Client: My target is a methyltransferase, with this sequence: MSGQETAREFTSQMAVRRGRWRLYVALLGTTERWPEHSFNRALPVPTFTERADALSALGFELLPGAEWTWTEDSETHGDPSSAVLLIAETRVRSRAGVGA

My starting binder is a nanobody: EVQLVESGGGVVQPGGSLRLSCAASGFEFKYYDMYWYRQAAGIERELIASILGSSVTLYADSVKGRFTISRDNSENTMYLQMNSLRAEDTGLYYCVKNDGDDGTPSSPDEYLHWGQGTLVTVSS

Computed backbone of the complex, before any changes:
Amino acid sequence: MSGQETAREFTSQMAVRRGRWRLYVALLGTTERWPEHSFNRALPVPTFTERADALSALGFELLPGAEWTWTEDSETHGDPSSAVLLIAETRVRSRAGVGA
Amino acid sequence: EVQLVESGGGVVQPGGSLRLSCAASGFEFKYYDMYWYRQAAGIERELIASILGSSVTLYADSVKGRFTISRDNSENTMYLQMNSLRAEDTGLYYCVKNDGDDGTPSSPDEYLHWGQGTLVTVSS
Repeated sequence: MSGQETAREFTSQMAVRRGRWRLYVALLGTTERWPEHSFNRALPVPTFTERADALSALGFELLPGAEWTWTEDSETHGDPSSAVLLIAETRVRSRAGVGA
Repeated sequence: EVQLVESGGGVVQPGGSLRLSCAASGFEFKYYDMYWYRQAAGIERELIASILGSSVTLYADSVKGRFTISRDNSENTMYLQMNSLRAEDTGLYYCVKNDGDDGTPSSPDEYLHWGQGTLVTVSS
């Protein structure tokens, strides 16, 4: 039985689908909808400032030292001609404790 | 017309395993993120697993390490492998498609398409 998490931490992801980047915070284990923000563009990729501002508006902030890491995937497993999916993710915490 | 049909539910003893399937039709399955929700009696539905693309997955802490979501986009099918089942895993399990902007989770419930659910009963 692991102890309490050191802080309330969440995964945030940002992905582009059909020409639009969306950033969201995954809220697993609840009935709550995932907070999300759409940038309404494919290019340029949202800047670090834009991502941070979106997270802040959703009530979250990056953990100290957190970086965005990227995963690429295929839409159809084993089909190299299928589209490449790009997903960025990072670790975030709730701003409810504002500057705690 | 979007259809999501779950199967594979049943009665199992604690510690047992089940594999749920969701057959999807009426949309381009590969373009949408897919989800498993569950609902125990008297409790609101909860999101327990999500899958982006072919293999990028997230899990609720209550199921992490015991459940595995997967999909086969060429067969339009999503799966949930459930191991080490516990009594608290009893409930209806729903296959869910996000009909919002290109498969990202959306705020209004009206952007989610739900299957009919398959019942999992974990009984000692």

Where does it sit?

Consultant: Against a set of strands and their adjoining loops. The target offers nonpolar residues such as Leu28, Trp34 and Ile87, a basic cluster of Arg17, Arg18 and Arg22, and acidic Asp73 and Glu75. Every structure and binding effect we discuss is computed, not measured. Numbering runs sequentially along each chain, without an antibody scheme. Each mutant is built on and compared with the incumbent, the best design so far.

Client: Say we engineer K30G, S55G and D102S into the binder. Gain, loss, or no real change?

Consultant: A predicted loss. The binder's Ser55 hydrogen-bonds to target Asp73, and its Asp102 forms a salt bridge with target Arg22. Removing that hydroxyl and charge may be costly, but the mutant has no reliable pose to check.

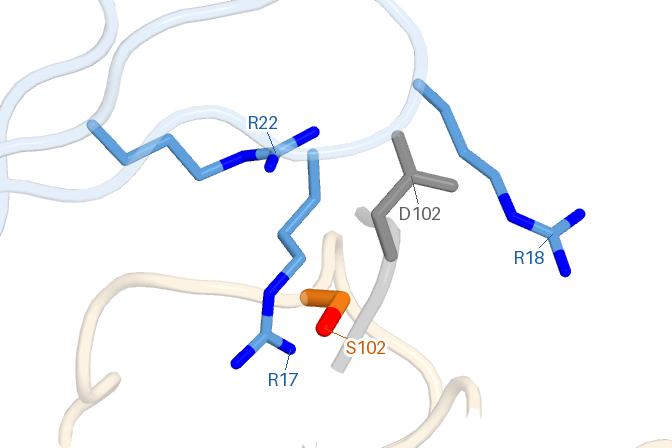
D102S laid onto the earlier pose, with the old side chain gray, the new one orange, and target Arg17, Arg18 and Arg22 blue. Dashes in these pictures mark polar contacts in a single prediction; only those that persist from model to model count as bonds in the text.

Client: Any binding benefit from K30G alone?

Consultant: Yes, a predicted benefit, and this becomes the incumbent. In CDR1, Lys30 only grazes target Glu75 and Thr76, and glycine only grazes Glu75 and His77, so contacts don't explain the gain. It does suggest that the previous loss involves S55G, D102S or both.

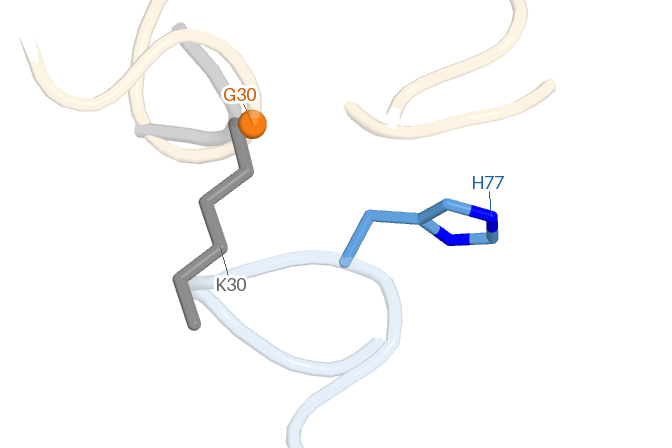
K30G near target His77, with the old binder laid onto the new pose.

Client: How does binding shift, if at all, with E28D, G103L and P108D?

Consultant: It shifts upward in the prediction, and all three carry forward. In CDR3, Gly103 hardly reaches target Arg17, whereas leucine lies against Ala15, Arg17, Arg22 and Tyr24. Arginine's long carbon stem suits a nonpolar neighbor. The binder's Asp28 and Asp108 make no lasting contact, and Pro108's packing on target Thr31 is gone. Leucine is the likeliest contributor, though it isn't tested alone.

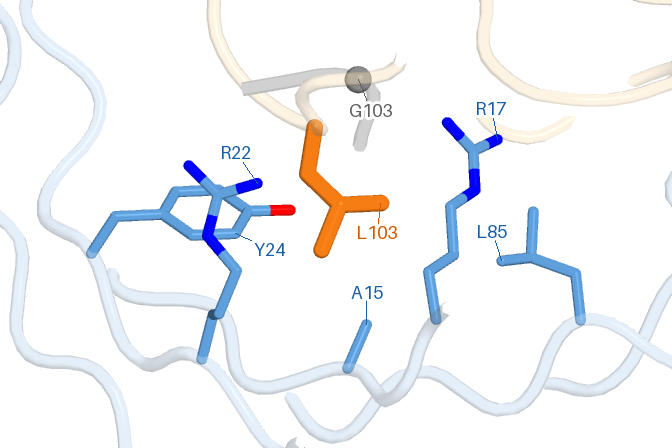
G103L among target Ala15, Arg17, Arg22 and Tyr24.

Client: Is binding preserved, improved, or reduced following L58Q, D101E and P105W?

Consultant: Sharply reduced in the model, with no dependable pose. The incumbent's Leu58 rests on target Thr11, Gln13, Leu28 and Trp34, its Pro105 also meets Trp34, and its Asp101 pairs with target Arg18. Glutamine brings polarity to a largely greasy patch, tryptophan adds bulk, and glutamate moves the charge outward. Any of these could be responsible.

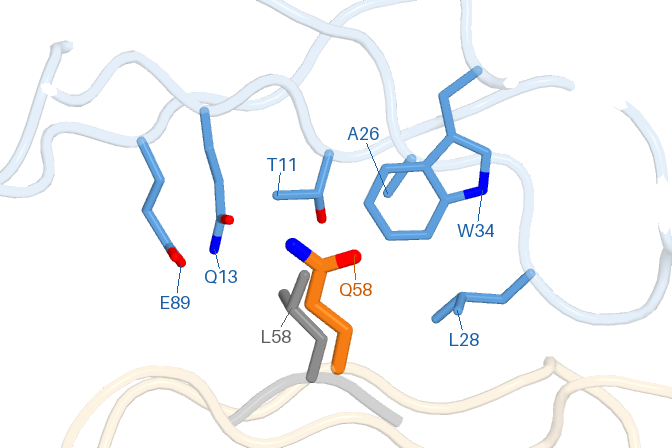
L58Q with target Thr11, Gln13, Leu28 and Trp34.

Client: Would a mutant with G53S, V56R and T104M bind less well than the incumbent?

Consultant: Yes, far less well by prediction. The binder's Gly53 skims target Asp73 and Leu85, Val56 sits on target Thr71 and Ile87, and Thr104 on target Tyr24 and Trp34. A long, charged arginine may fit poorly in valine's place, but the mutant can't be placed with confidence, so the cause stays open.

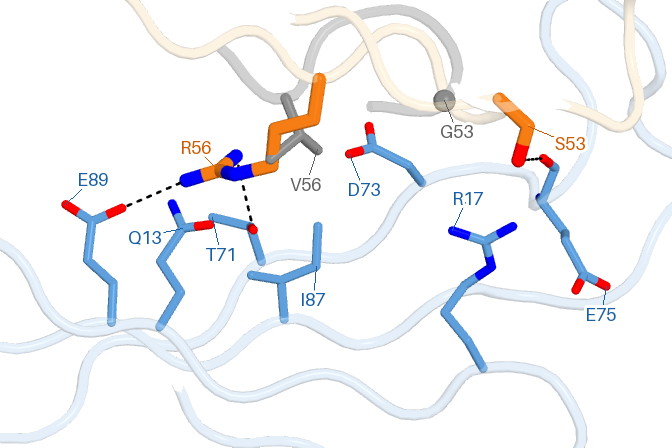
V56R and G53S near target Thr71, Asp73 and Ile87.

Client: Suppose we put in Y31T. Gain, loss, or no real change?

Consultant: No real change is predicted, so the incumbent stays. Its Tyr31 just brushes target Thr76. Threonine settles more closely against that residue, apparently without earning anything for it.

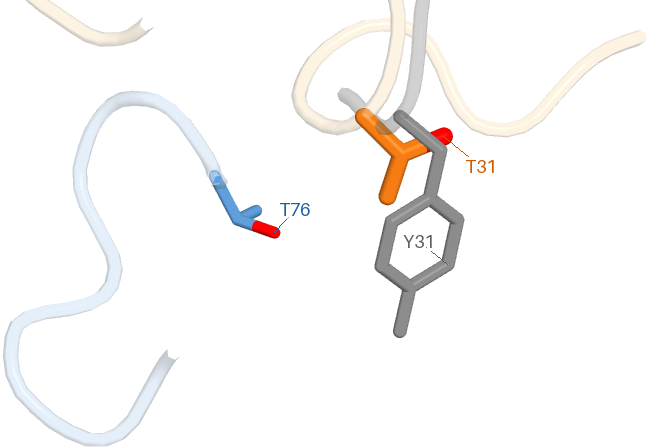
Y31T beside target Thr76.

Client: Does S54L bring any benefit?

Consultant: No benefit and no harm, as modelled, and serine stays. Leucine keeps the backbone hydrogen bond to target Asp73 and the packing against His77. It gives up the hydroxyl's bond to Asp73, and binder Asn73 loses its bond to the His77 backbone, so those bonds seem dispensable in this setting.

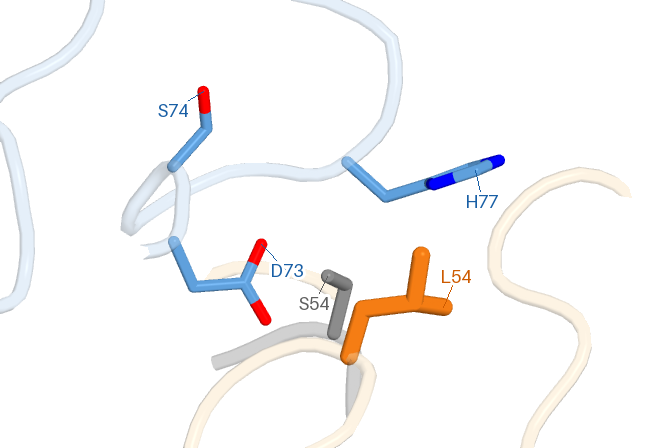
S54L with target Asp73, Ser74 and His77.

Client: Can you tell me how binding shifts, if at all, with G53A and V56Q?

Consultant: The computed shift is steeply downward. The binder's Gln56 still meets target Ile87 and hydrogen-bonds to Thr71, while Ala53 gains a backbone bond with target His77. However, binder Ser54 leaves target Asp73 and His77 for Glu75. I infer that CDR2 is displaced, and that the new bonds don't make up for it.

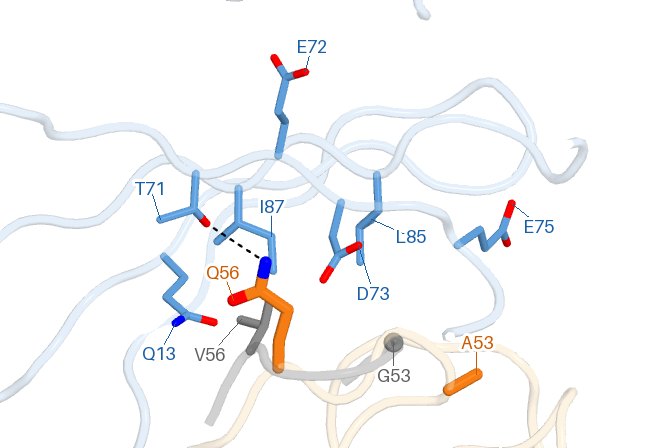
V56Q and G53A near target Thr71, Asp73, Glu75 and Ile87.

Client: After T104H and S107W, is binding preserved, improved, or reduced?

Consultant: Reduced, the prediction says. The binder's His104 keeps threonine's contacts with target Tyr24 and Trp34 and adds a hydrogen bond to Glu36. Trp107 leans on target Arg33, as serine does. Elsewhere, binder Leu47 loses its backbone bond with target Thr30, and contacts with target His77 fall away. The larger rings may disturb the overall seating.

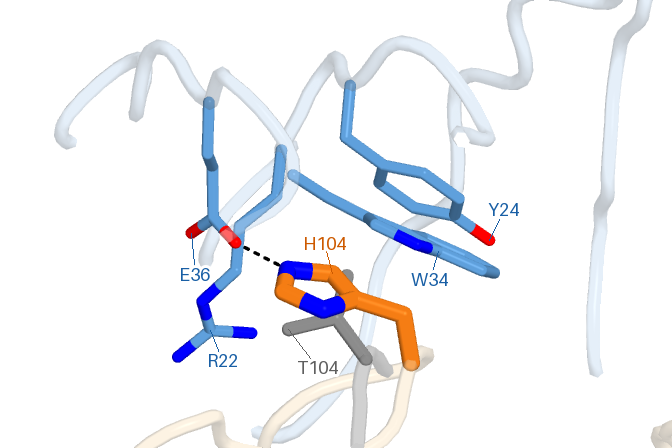
T104H with target Tyr24, Trp34 and Glu36.

Client: Would D102S with T104P bind less well than the incumbent?

Consultant: Yes, less well in the model. Serine cannot keep binder Asp102's salt bridge to target Arg22, and Pro104 retains target Trp34 but not Tyr24. The bridge from binder Asp101 to target Arg18 also goes. Both charge pairing and packing suffer, so I can't single out either substitution.

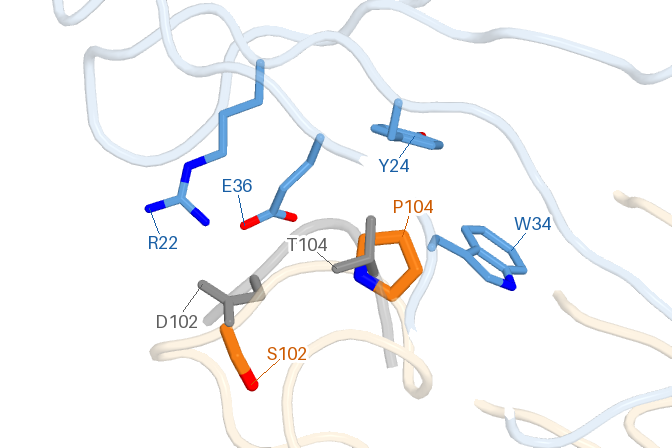
T104P and D102S near target Arg22, Tyr24 and Trp34.

Client: Say we introduce D33A and Y59F. Gain, loss, or neither?

Consultant: A large predicted gain, making this the incumbent. Alanine drops binder Asp33's salt bridge to target Arg17, while binder residue 59 stays at the fringe of target Leu28 with either ring. The binder's Tyr31 now lies against Arg17 and hydrogen-bonds with it and Arg18. The CDR3 acids trade target partners, Asp101 taking Arg22 and Asp102 taking Arg17 and Arg18. Giving up a salt bridge may allow a better arrangement around the arginines, though neither substitution is tested separately.

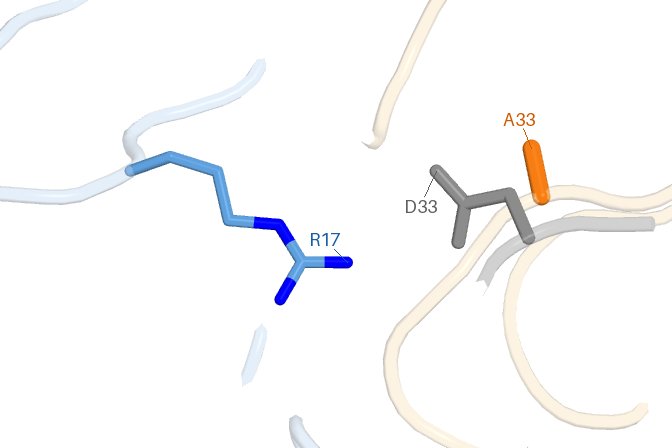
D33A beside target Arg17.

Client: Any benefit from S55H with V56S?

Consultant: Neither benefit nor harm is expected, and they aren't kept. Binder position 55 is peripheral with either residue. Ser56 exchanges valine's packing on target Thr71 and Ile87 for a hydrogen bond to Gln13, which may be a roughly even trade.

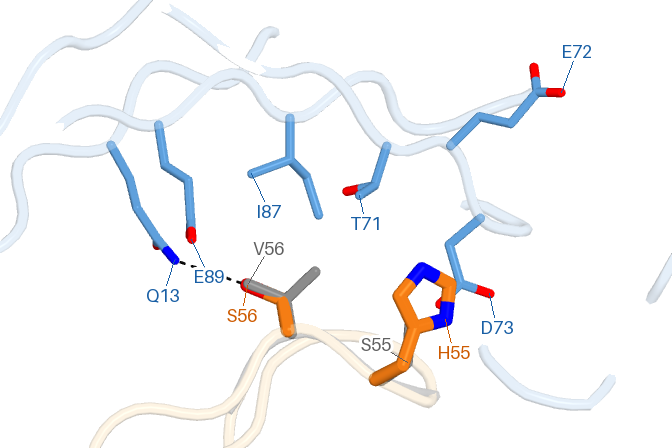
V56S and S55H near target Gln13, Thr71, Asp73 and Ile87.

Client: Which way, if any, does binding shift with L52K, G53P and D101W?

Consultant: Far downward by prediction, and no trustworthy pose emerges. The incumbent's Leu52 covers target Leu85 and Ile87, and its Asp101 pairs with target Arg22. Lysine would put charge on a nonpolar surface, tryptophan removes an acid, and proline restricts a backbone that glycine leaves free. Each is a plausible cause.

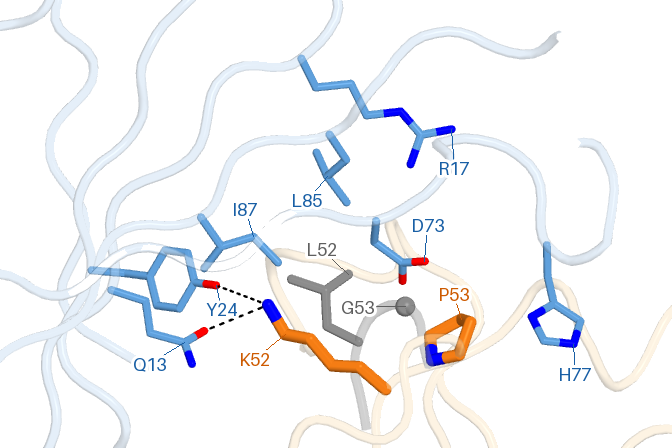
L52K and G53P with target Asp73, His77, Leu85 and Ile87.

Client: Is binding preserved, improved, or reduced with G30Y, L58V and D102A?

Consultant: Preserved, as computed, so the incumbent stands. The binder's Tyr30 rests on target His77 in place of glycine's backbone bond. Val58 keeps target Thr11 and Leu28 and swaps Trp34 for Ala26. Ala102 forfeits the salt bridges to target Arg17 and Arg18, so either they add little here or the other changes compensate.

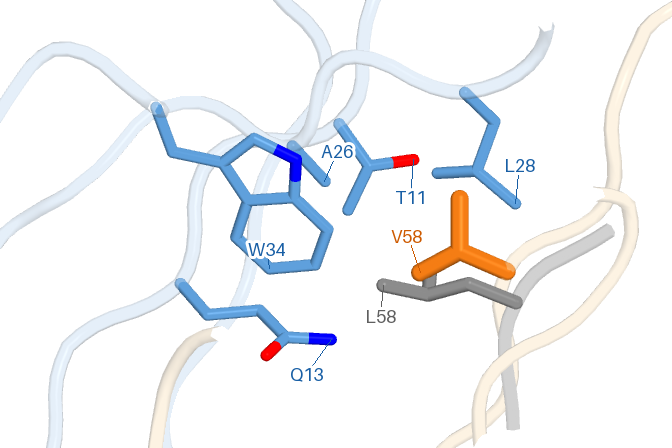
L58V among target Thr11, Ala26, Leu28 and Trp34.

Client: Would the Y31R mutant bind less well?

Consultant: No, about as well in the prediction, and tyrosine stays. Arginine keeps the backbone bond to target Arg17 and adds a salt bridge to Glu75, but brings its positive charge close to Arg17 and Arg18. Attraction and repulsion may roughly cancel.

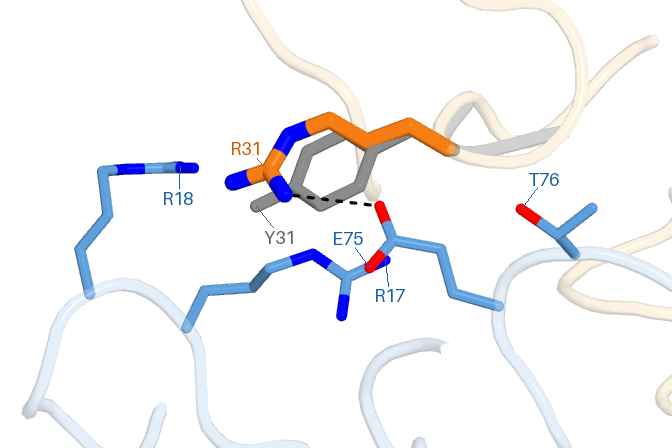
Y31R with target Arg17, Arg18 and Glu75.

Client: Say we make Y31N and T104N. Gain, loss, or no real change?

Consultant: A large predicted loss. The binder's Asn31 turns to target Thr76, abandoning tyrosine's contacts with Arg17, Arg18 and Glu75. Asn104 stays on target Tyr24 and Trp34 and bonds to Glu36. Leaving the arginines is a likely cost, though not an isolated one. The harmless Y31T belongs to an earlier incumbent, in which Tyr31 doesn't engage them.

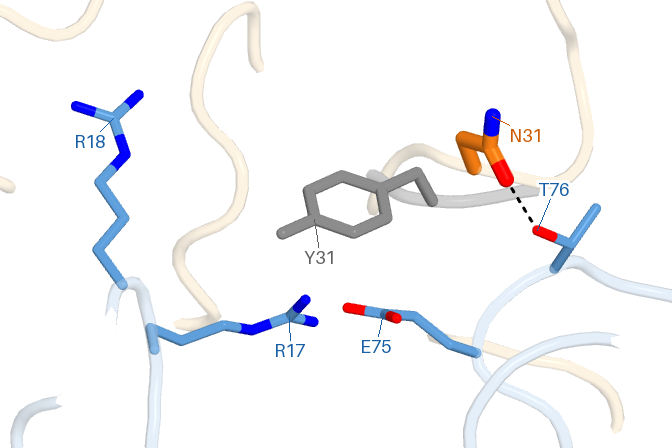
Y31N with target Arg17, Arg18, Glu75 and Thr76.

Client: Is there any benefit from Y31W plus P105Y?

Consultant: None. The pair is a serious predicted liability. The binder's Trp31 keeps the packing and backbone bond to target Arg17, but lacks tyrosine's side-chain hydrogen bonds and its contact with Glu75. Tyr105 still meets target Trp34, while binder Ser107 leaves target Arg33. The missing hydroxyl at 31 could matter, as could losing proline's hold on the shape of CDR3.

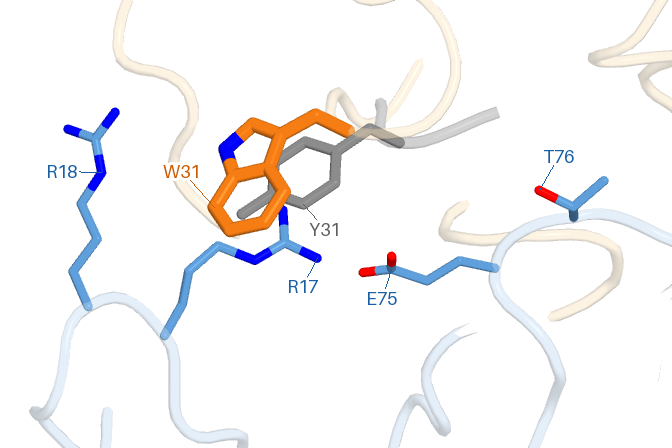
Y31W near target Arg17, Arg18 and Glu75.

Client: How does binding move, if at all, with T104R and S107Y?

Consultant: Downward, in the model. The binder's Arg104 gains a salt bridge to target Glu36 but leaves Tyr24, and Tyr107 bonds to the backbone of target Trp34. Meanwhile, binder Tyr31 loses its bond to target Arg18, and the framework loses contacts with target Thr30 and Thr31. The local gains seem to come at the expense of the wider fit.

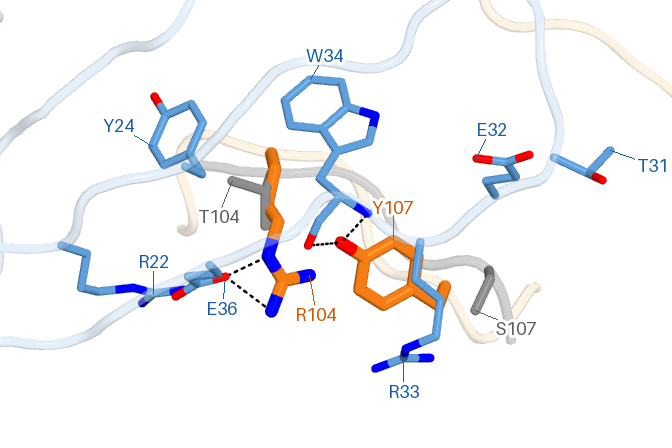
T104R and S107Y with target Tyr24, Arg33, Trp34 and Glu36.

Client: Following G30L and D101R, is binding preserved, improved, or reduced?

Consultant: Predicted binding is reduced. The binder's Leu30 makes only glancing contacts and loses glycine's backbone bond with target His77. Arg101 gives up the salt bridge to target Arg22 and lies against Arg18. Although binder Asp102 picks up Arg22, a positive charge in this basic cluster is plausibly unfavorable, and leucine may share the blame.

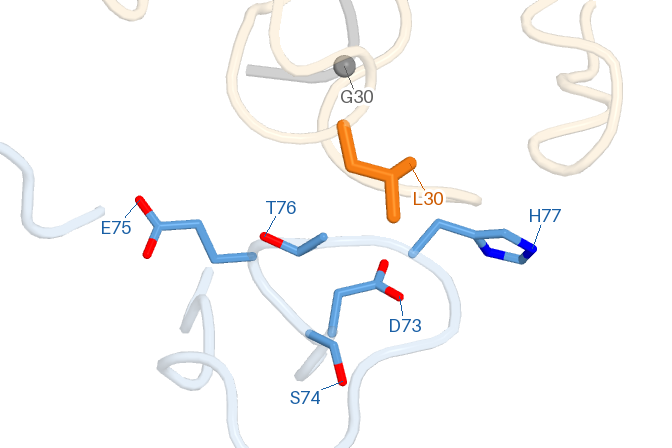
G30L near target Asp73, Ser74, Glu75 and His77.

Client: Which design comes out best overall?

Consultant: The one carrying E28D, K30G, D33A, Y59F, G103L and P108D. It is predicted to bind far better than the start, with a confidently modelled interface. Its sequence is: EVQLVESGGGVVQPGGSLRLSCAASGFDFGYYAMYWYRQAAGIERELIASILGSSVTLFADSVKGRFTISRDNSENTMYLQMNSLRAEDTGLYYCVKNDGDDLTPSSDDEYLHWGQGTLVTVSS

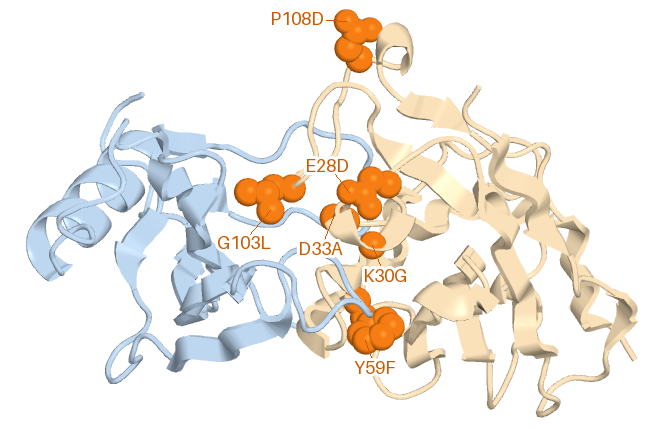
The whole final complex, with the target pale blue, the binder pale orange, and side chains that differ from the start as orange spheres.

Client: So what does this target want from a binder?

Consultant: The predictions favor nonpolar cover for its nonpolar patches: binder Leu47 and Leu58 on target Leu28 and Trp34, and binder Leu52 and Val56 around target Ile87. Valine at 58 and serine at 56 are tolerated in the combinations tried. Backbone hydrogen bonds secure the edges, from binder Leu47 to target Gly29 and Thr30, and from binder Gly30 and Ser54 to target His77 and Asp73 respectively.

At the target's arginine cluster, they favor a mix of packing and polar contacts: leucine at binder position 103, tyrosine or else arginine at 31, and aspartate at 101. The acid at 102 is dispensable in one combination, and alanine at 33, together with Phe59, does better than the original salt bridge. Against target Tyr24 and Trp34, they favor the binder's compact Thr104 and Pro105.

They disfavor mutants that replace binder Gly53, Asp101, Thr104 or Pro105, put long polar or charged side chains at 52, 56 or 58, or add a large ring at 107. Those warnings all come from combined substitutions, so individual blame is uncertain. Several such mutants gain a hydrogen bond or salt bridge and still fare worse, so weigh each new contact against what the rest of the interface gives up.